# Tuning a minibinder against an N-acetyltransferase

The starting design is a 64-residue minibinder that lays two helices against an N-acetyltransferase family protein from Actinomycetota.

Starting design: RKLTKEERVKKFAYLLAKTYSKYNGFPDFNKDGKLTKDDLKFLKEKFGDKFKEYKKDFDELDKL

Target: MLVCVPTHDHLIRRAGLGDAGTIGAIYDEAIATGVATFAAGLHDADERAAWLAGRGDRAPVWVLERDGGVVAWAALAPFSHREWYDGVAEYTVYVSGTAQGAGVGGQMLDHLIGEAPALGYWKLVGMVLEGNDAGLALARRRGFREVGTHRAHGHVNGAWRDVTVVELHLEQAR

Predicted starting complex, target first:
Amino acid sequence: MLVCVPTHDHLIRRAGLGDAGTIGAIYDEAIATGVATFAAGLHDADERAAWLAGRGDRAPVWVLERDGGVVAWAALAPFSHREWYDGVAEYTVYVSGTAQGAGVGGQMLDHLIGEAPALGYWKLVGMVLEGNDAGLALARRRGFREVGTHRAHGHVNGAWRDVTVVELHLEQAR
Amino acid sequence: RKLTKEERVKKFAYLLAKTYSKYNGFPDFNKDGKLTKDDLKFLKEKFGDKFKEYKKDFDELDKL
């Protein structure tokens, strides 16, 4: 059996302020294709920078570099600031259209799963918008359970869309 | 229309405060988006050393 060296190098690292433009561009693409509902706060460079800077230690953002460029980003955020929910994080993953189909989303989600326990999280929750079949398939392939679907829950592009909730219980550090 | 430096600094401080409150439970602003002097002091102490480019603009906000 031969061990093959990957032909593409990639690096997953914390996002810096210099990534704000590319993060915004990837997010705008997701909005335009109807797979994201979050549009506020990423319209210009100062908005993007403030968003990155203001998230705090338990709400990190990572980027994936491939061939010298950022092609994806992912984030964790507390599901609620209420203390009895402090072990639950919401995750997001966005992949540039130029890098879709290459396993990048899975790499980013695997990274979030690996990093979450050190931040004190024991559960990840995803909110998957109606029509985002790729996001749902990604979650399934990583062992997420479909909890259920909120009908007409998210207002996107002039319509109320269903949102499917997925969850993954993480191995807790002791 | 291009924002003045003062307008840009105020916008950045507001956006930073809004983001922090969303993710960390920072107390709500009044509904017109104005930051109190205590809010500005907290933000300056919390973020003043992390982002030197924006720190300079943020530190000048107290002068407005």

All structures and binding changes here are computed, not measured: they reflect how a predictive model rates each variant's interface.

The binder's first helix follows a target helix. At one end, binder R8 forms a salt bridge with target D46, as does binder K11 with target D44 and E47. Binder F12 and L16 cover target A49, A50 and A53, while binder T19, Y20, Y23 and N24 gather around target G54 and R55. The binder's second helix contributes F47, F51 and Y54.

Each candidate is made from the current lead, initially this design, and its substitutions carry forward only if it scores above that lead.

## K11R + L16N + F51V

What do arginine, asparagine and valine do together? They are predicted to weaken binding greatly, leaving no reliable pose. Binder L16 and F51 both rest on target A53 in the lead, so a polar residue and a smaller one may strip away its nonpolar cover. K11R could also disturb the salt bridges.

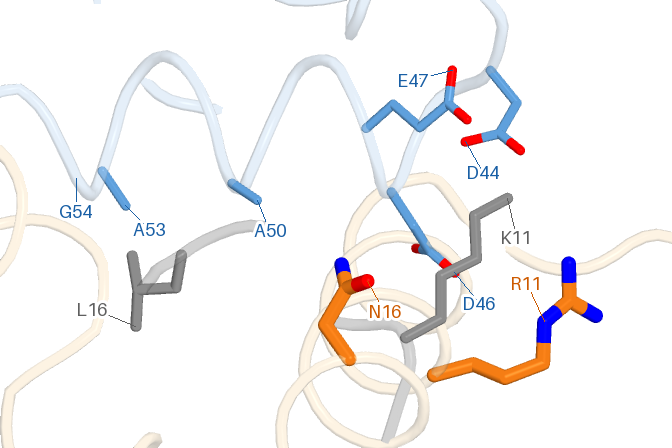
L16N and K11R on the lead's pose near target D44, E47 and A53, with old side chains gray, new ones orange and target residues blue. Throughout, dashed lines are the polar contacts of just the one model drawn; only those that persist from model to model count as bonds in the text.

## L15A + K50Q

Does trimming L15 and neutralizing K50 matter? Predicted affinity is essentially unchanged. Alanine touches target E47 just as leucine does, and neither residue at binder position 50 makes a lasting contact here.

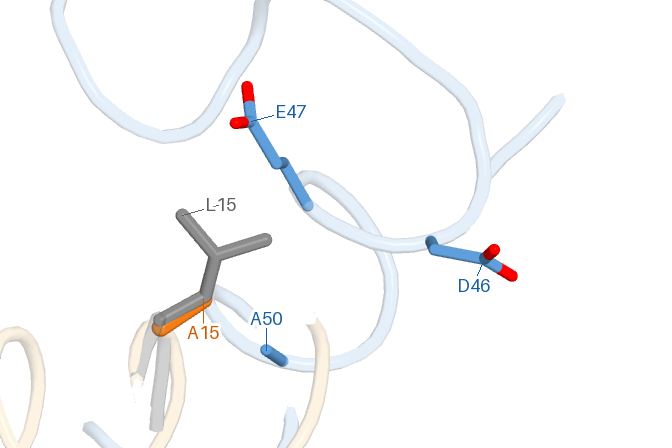
L15A beside target D46, E47 and A50.

## F26Y + K50Q

What if K50Q comes with a tyrosine in the binder's loop? The candidate scores level with the current lead. Binder position 26 has no stable contact with either ring, and Q50 only grazes target L17 and A53.

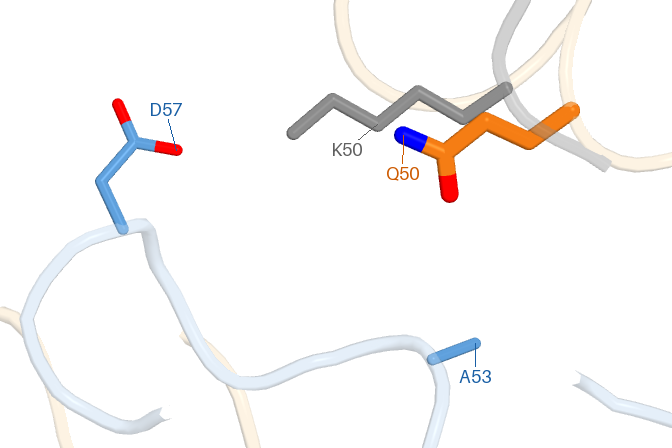
K50Q near target A53 and D57.

## T19Y + K50Y

How does a new tyrosine in each helix fare? The modelled interaction gets much weaker, and the binder's placement becomes uncertain. Binder T19 nestles against target W51, G54 and R55, where a large ring may not fit, although K50Y could share the blame.

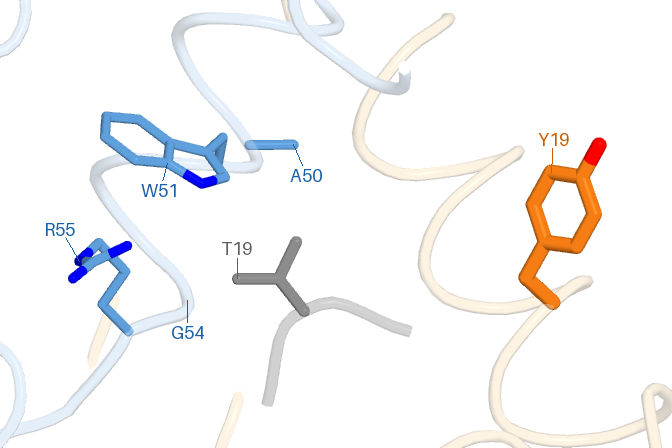
T19Y on the lead's pose beside target W51, G54 and R55.

## L15G + L16F + N24D

What follows from putting glycine, phenylalanine and aspartate into the first helix? Predicted affinity is far lower, with no dependable arrangement. Glycine may loosen the helix, phenylalanine may crowd target A53, and aspartate lacks the amide with which binder N24 can donate a hydrogen bond to the backbone of target R55. These effects cannot be separated.

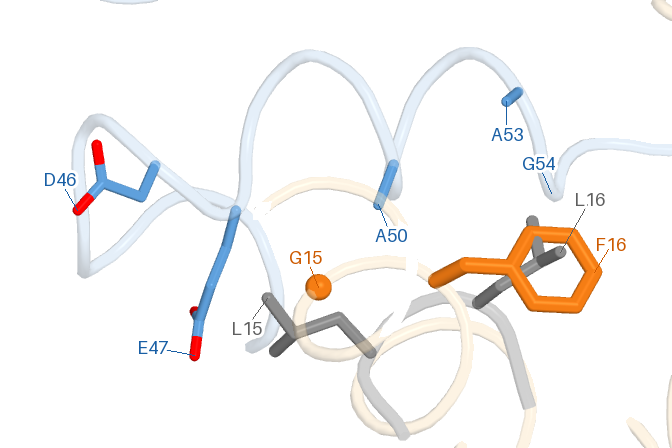
L16F and L15G near target E47, A50 and A53.

## L15A

What does L15A do alone? Predicted binding holds about steady. The contact with target E47 survives, binder L16 gains one with target A50, and binder N24 loses its hydrogen bond to target R55. Leucine's extra bulk appears dispensable.

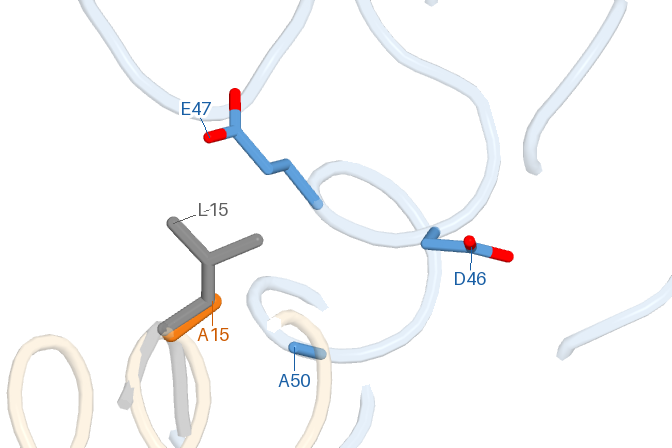
L15A facing target D46, E47 and A50.

## T19F + Y23V + F51M

What happens when position 19 gains a ring while 23 and 51 lose theirs? The candidate scores far below the current lead and cannot be placed with confidence. Valine cannot reproduce binder Y23's hydrogen bond to target R55, and probably cannot reach target A59 and A77. Crowding at 19 or altered packing at 51 may contribute.

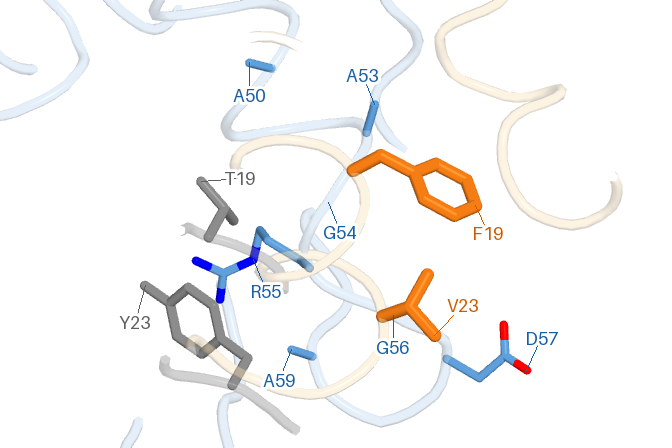
Y23V and T19F on the lead's pose near target G54, R55 and A59.

## T19V

How does valine compare with the similarly sized threonine? It is predicted to weaken binding sharply, and no trustworthy pose emerges. Valine swaps a hydroxyl for a methyl, which suggests that the niche by target W51, G54 and R55 needs polarity as well as compactness. That also fits the aromatic candidates at this position.

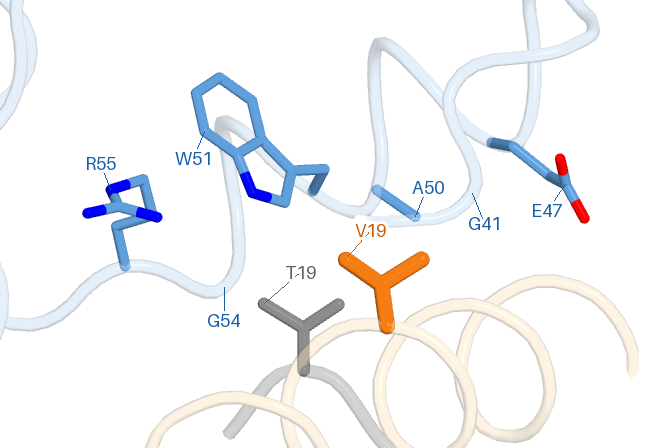
T19V among target W51, G54 and R55.

## L15N

And a polar side chain at position 15? The modelled interaction stays about as strong. Asparagine keeps leucine's contact with target E47, and binder L16 picks up target G54, so position 15 looks permissive.

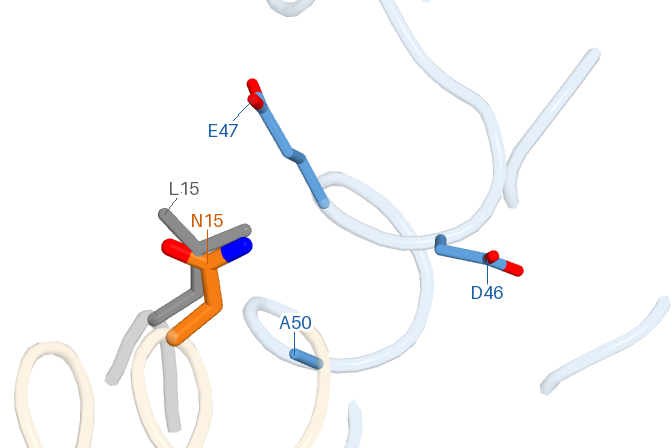
L15N next to target D46, E47 and A50.

## D28L

What comes of exchanging a loop aspartate for leucine? Predicted affinity is higher, and this becomes the current lead. Neither residue holds a target contact, but binder G25 gains a backbone hydrogen bond to target H81, and binder L15 reaches target D46. Removing the charge may let the loop settle differently.

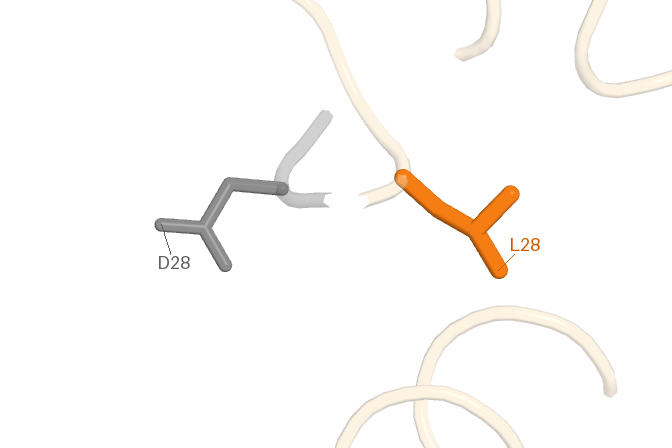
D28L with the old binder laid onto the new pose, and no target residue near enough to draw.

## L15A + F26Y

How do these familiar substitutions behave alongside L28? They are predicted to strengthen binding, and both carry forward. Binder position 15 keeps target E47 but releases D46, while position 26 still lacks a stable contact. Binder K11 gains packing against target E47, and binder Y23 loses a hydrogen bond to target W51. These shifts do not readily explain the gain.

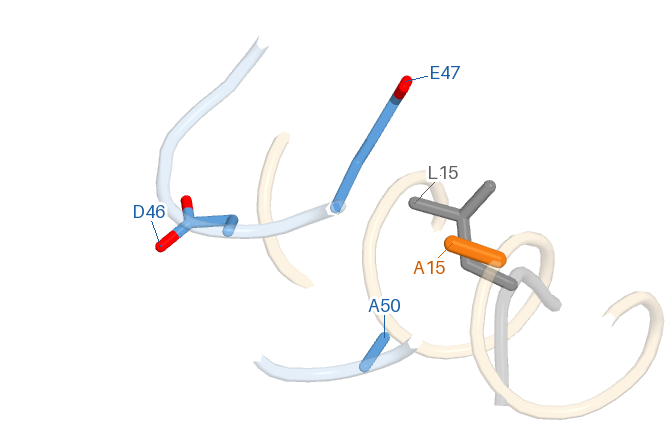
L15A alongside target D46, E47 and A50.

## Y20G + Y23W + Y54K

What if three binder tyrosines change at once? The modelled interaction gets far weaker, without a credible pose. Glycine removes the side chain lying by target G54, and tryptophan lacks the hydroxyl available to target R55. Binder Y54 only brushes target D46 in this lead, so its replacement may matter less.

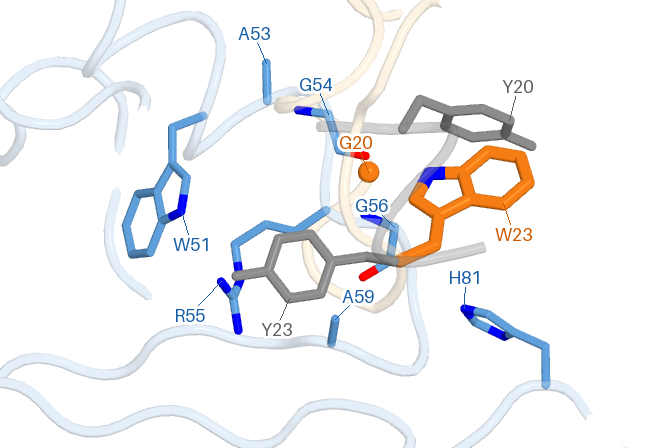
Y23W and Y20G on the lead's pose near target W51, G54, R55 and A59.

## K50Q + F51Y + D57N

How does the second helix respond to two amides and a tyrosine? The candidate scores above the current lead and replaces it. Binder Q50 now rests against target A53, while position 51 gives up target L17 and A53. Binder E53 meets target L17, binder Y54 leans on target D46, and binder Y23 regains its bond to target W51. The helix may be repacking, but no single substitution can take the credit.

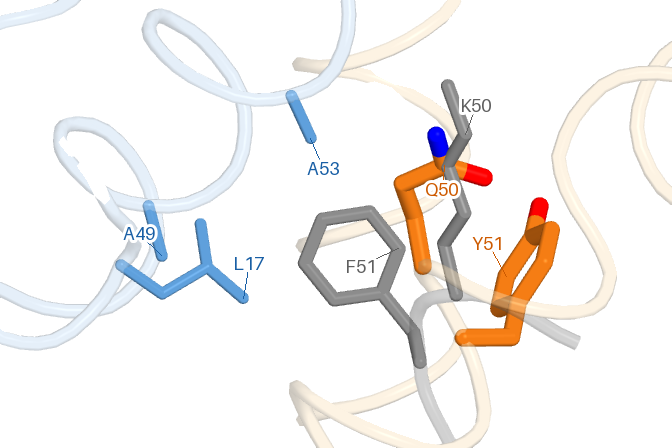
F51Y and K50Q near target L17, A49 and A53.

## Y51F + L61I + D62K

What about restoring F51 while adding isoleucine and lysine near the binder's end? The modelled interaction gets stronger, and all three are kept. Binder I61 covers target A45 and A49, where leucine reaches only A49, so its branched shape may suit these alanines. Binder K62 skims target A45 and D46, plausibly a better neighbor for that acid than aspartate. Position 51 still has no lasting contact.

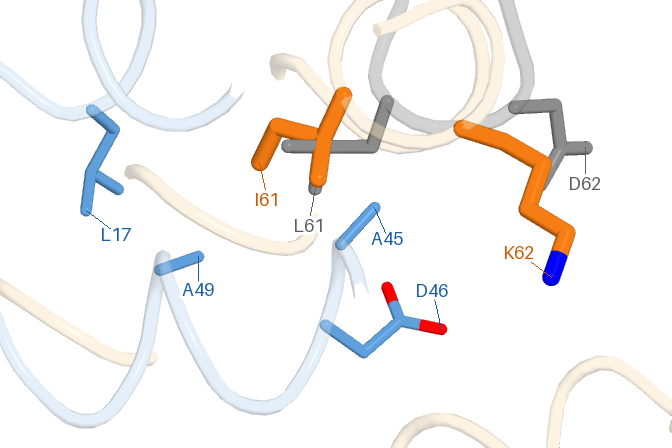
L61I and D62K near target A45, D46 and A49.

## R8Q + L16I + I61F

What results from neutralizing R8 and reshaping two nonpolar residues? Predicted affinity is much lower. Binder Q8 loses the salt bridge to target D46, I16 loses target G54, and F61 leaves target A45 and A49 for L17. Binder G25 also lets go of target H81. Lost charge pairing and a poorer fit may both contribute.

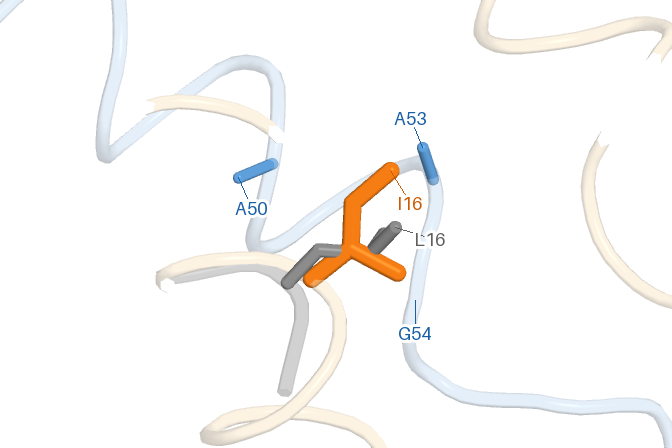
L16I beside target A50, A53 and G54.

## K11I + G25M

How do nonpolar side chains at 11 and 25 fare? The candidate scores far below the current lead, and its docking is uncertain. Isoleucine cannot replace lysine's salt bridge to target D44, and methionine may disfavor the loop shape that lets binder G25 bond to target H81.

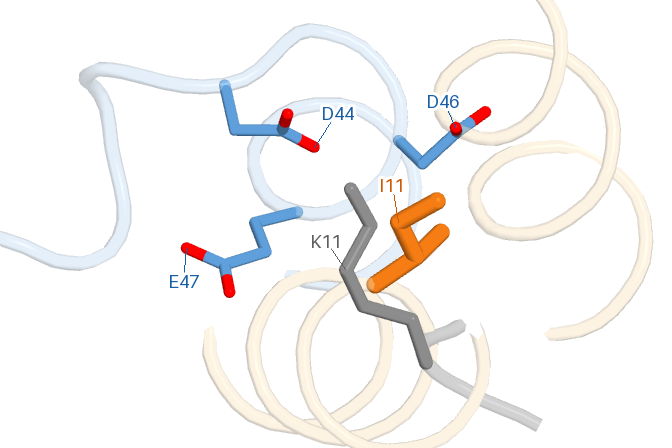
K11I on the lead's pose near target D44, D46 and E47.

## The resulting design

The best design is the lead produced by Y51F + L61I + D62K. It differs from the start by L15A + F26Y + D28L + K50Q + D57N + L61I + D62K, with far higher predicted affinity and a confidently modelled interface.

Final sequence: RKLTKEERVKKFAYALAKTYSKYNGYPLFNKDGKLTKDDLKFLKEKFGDQFKEYKKNFDEIKKL

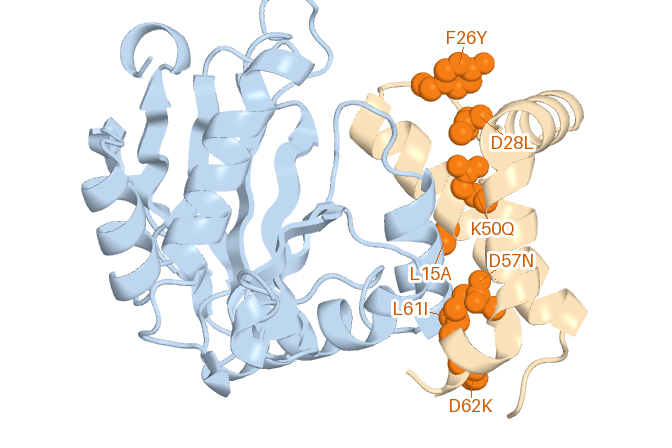
The final complex, with the target pale blue, the binder pale orange and side chains that differ from the start as orange spheres.

## What this target wants from a binder

The predictions favor positive side chains at binder positions 8 and 11, facing the target's acidic D44, D46 and E47. They also favor close nonpolar cover from binder F12, L16 and I61 over target A45, A49, A50 and A53.

Around target W51, G54 and R55, the favored binder residues are T19, Y20, Y23 and N24, which combine packing with hydrogen bonds. The evidence is clearest for the small, polar T19, since valine alone is enough to cause a large predicted loss.

In the binder's loop, the predictions prefer leucine to aspartate at 28 and retain G25, whose backbone bonds to target H81. Binder position 15 accepts leucine, alanine or asparagine, while Q50 and K62 appear in favorable combinations.

Avoid valine or aromatic rings at 19. Evidence from combined substitutions also argues, less directly, against glycine in the first helix, removing the charge at 8 or 11, and replacing L16 or Y23.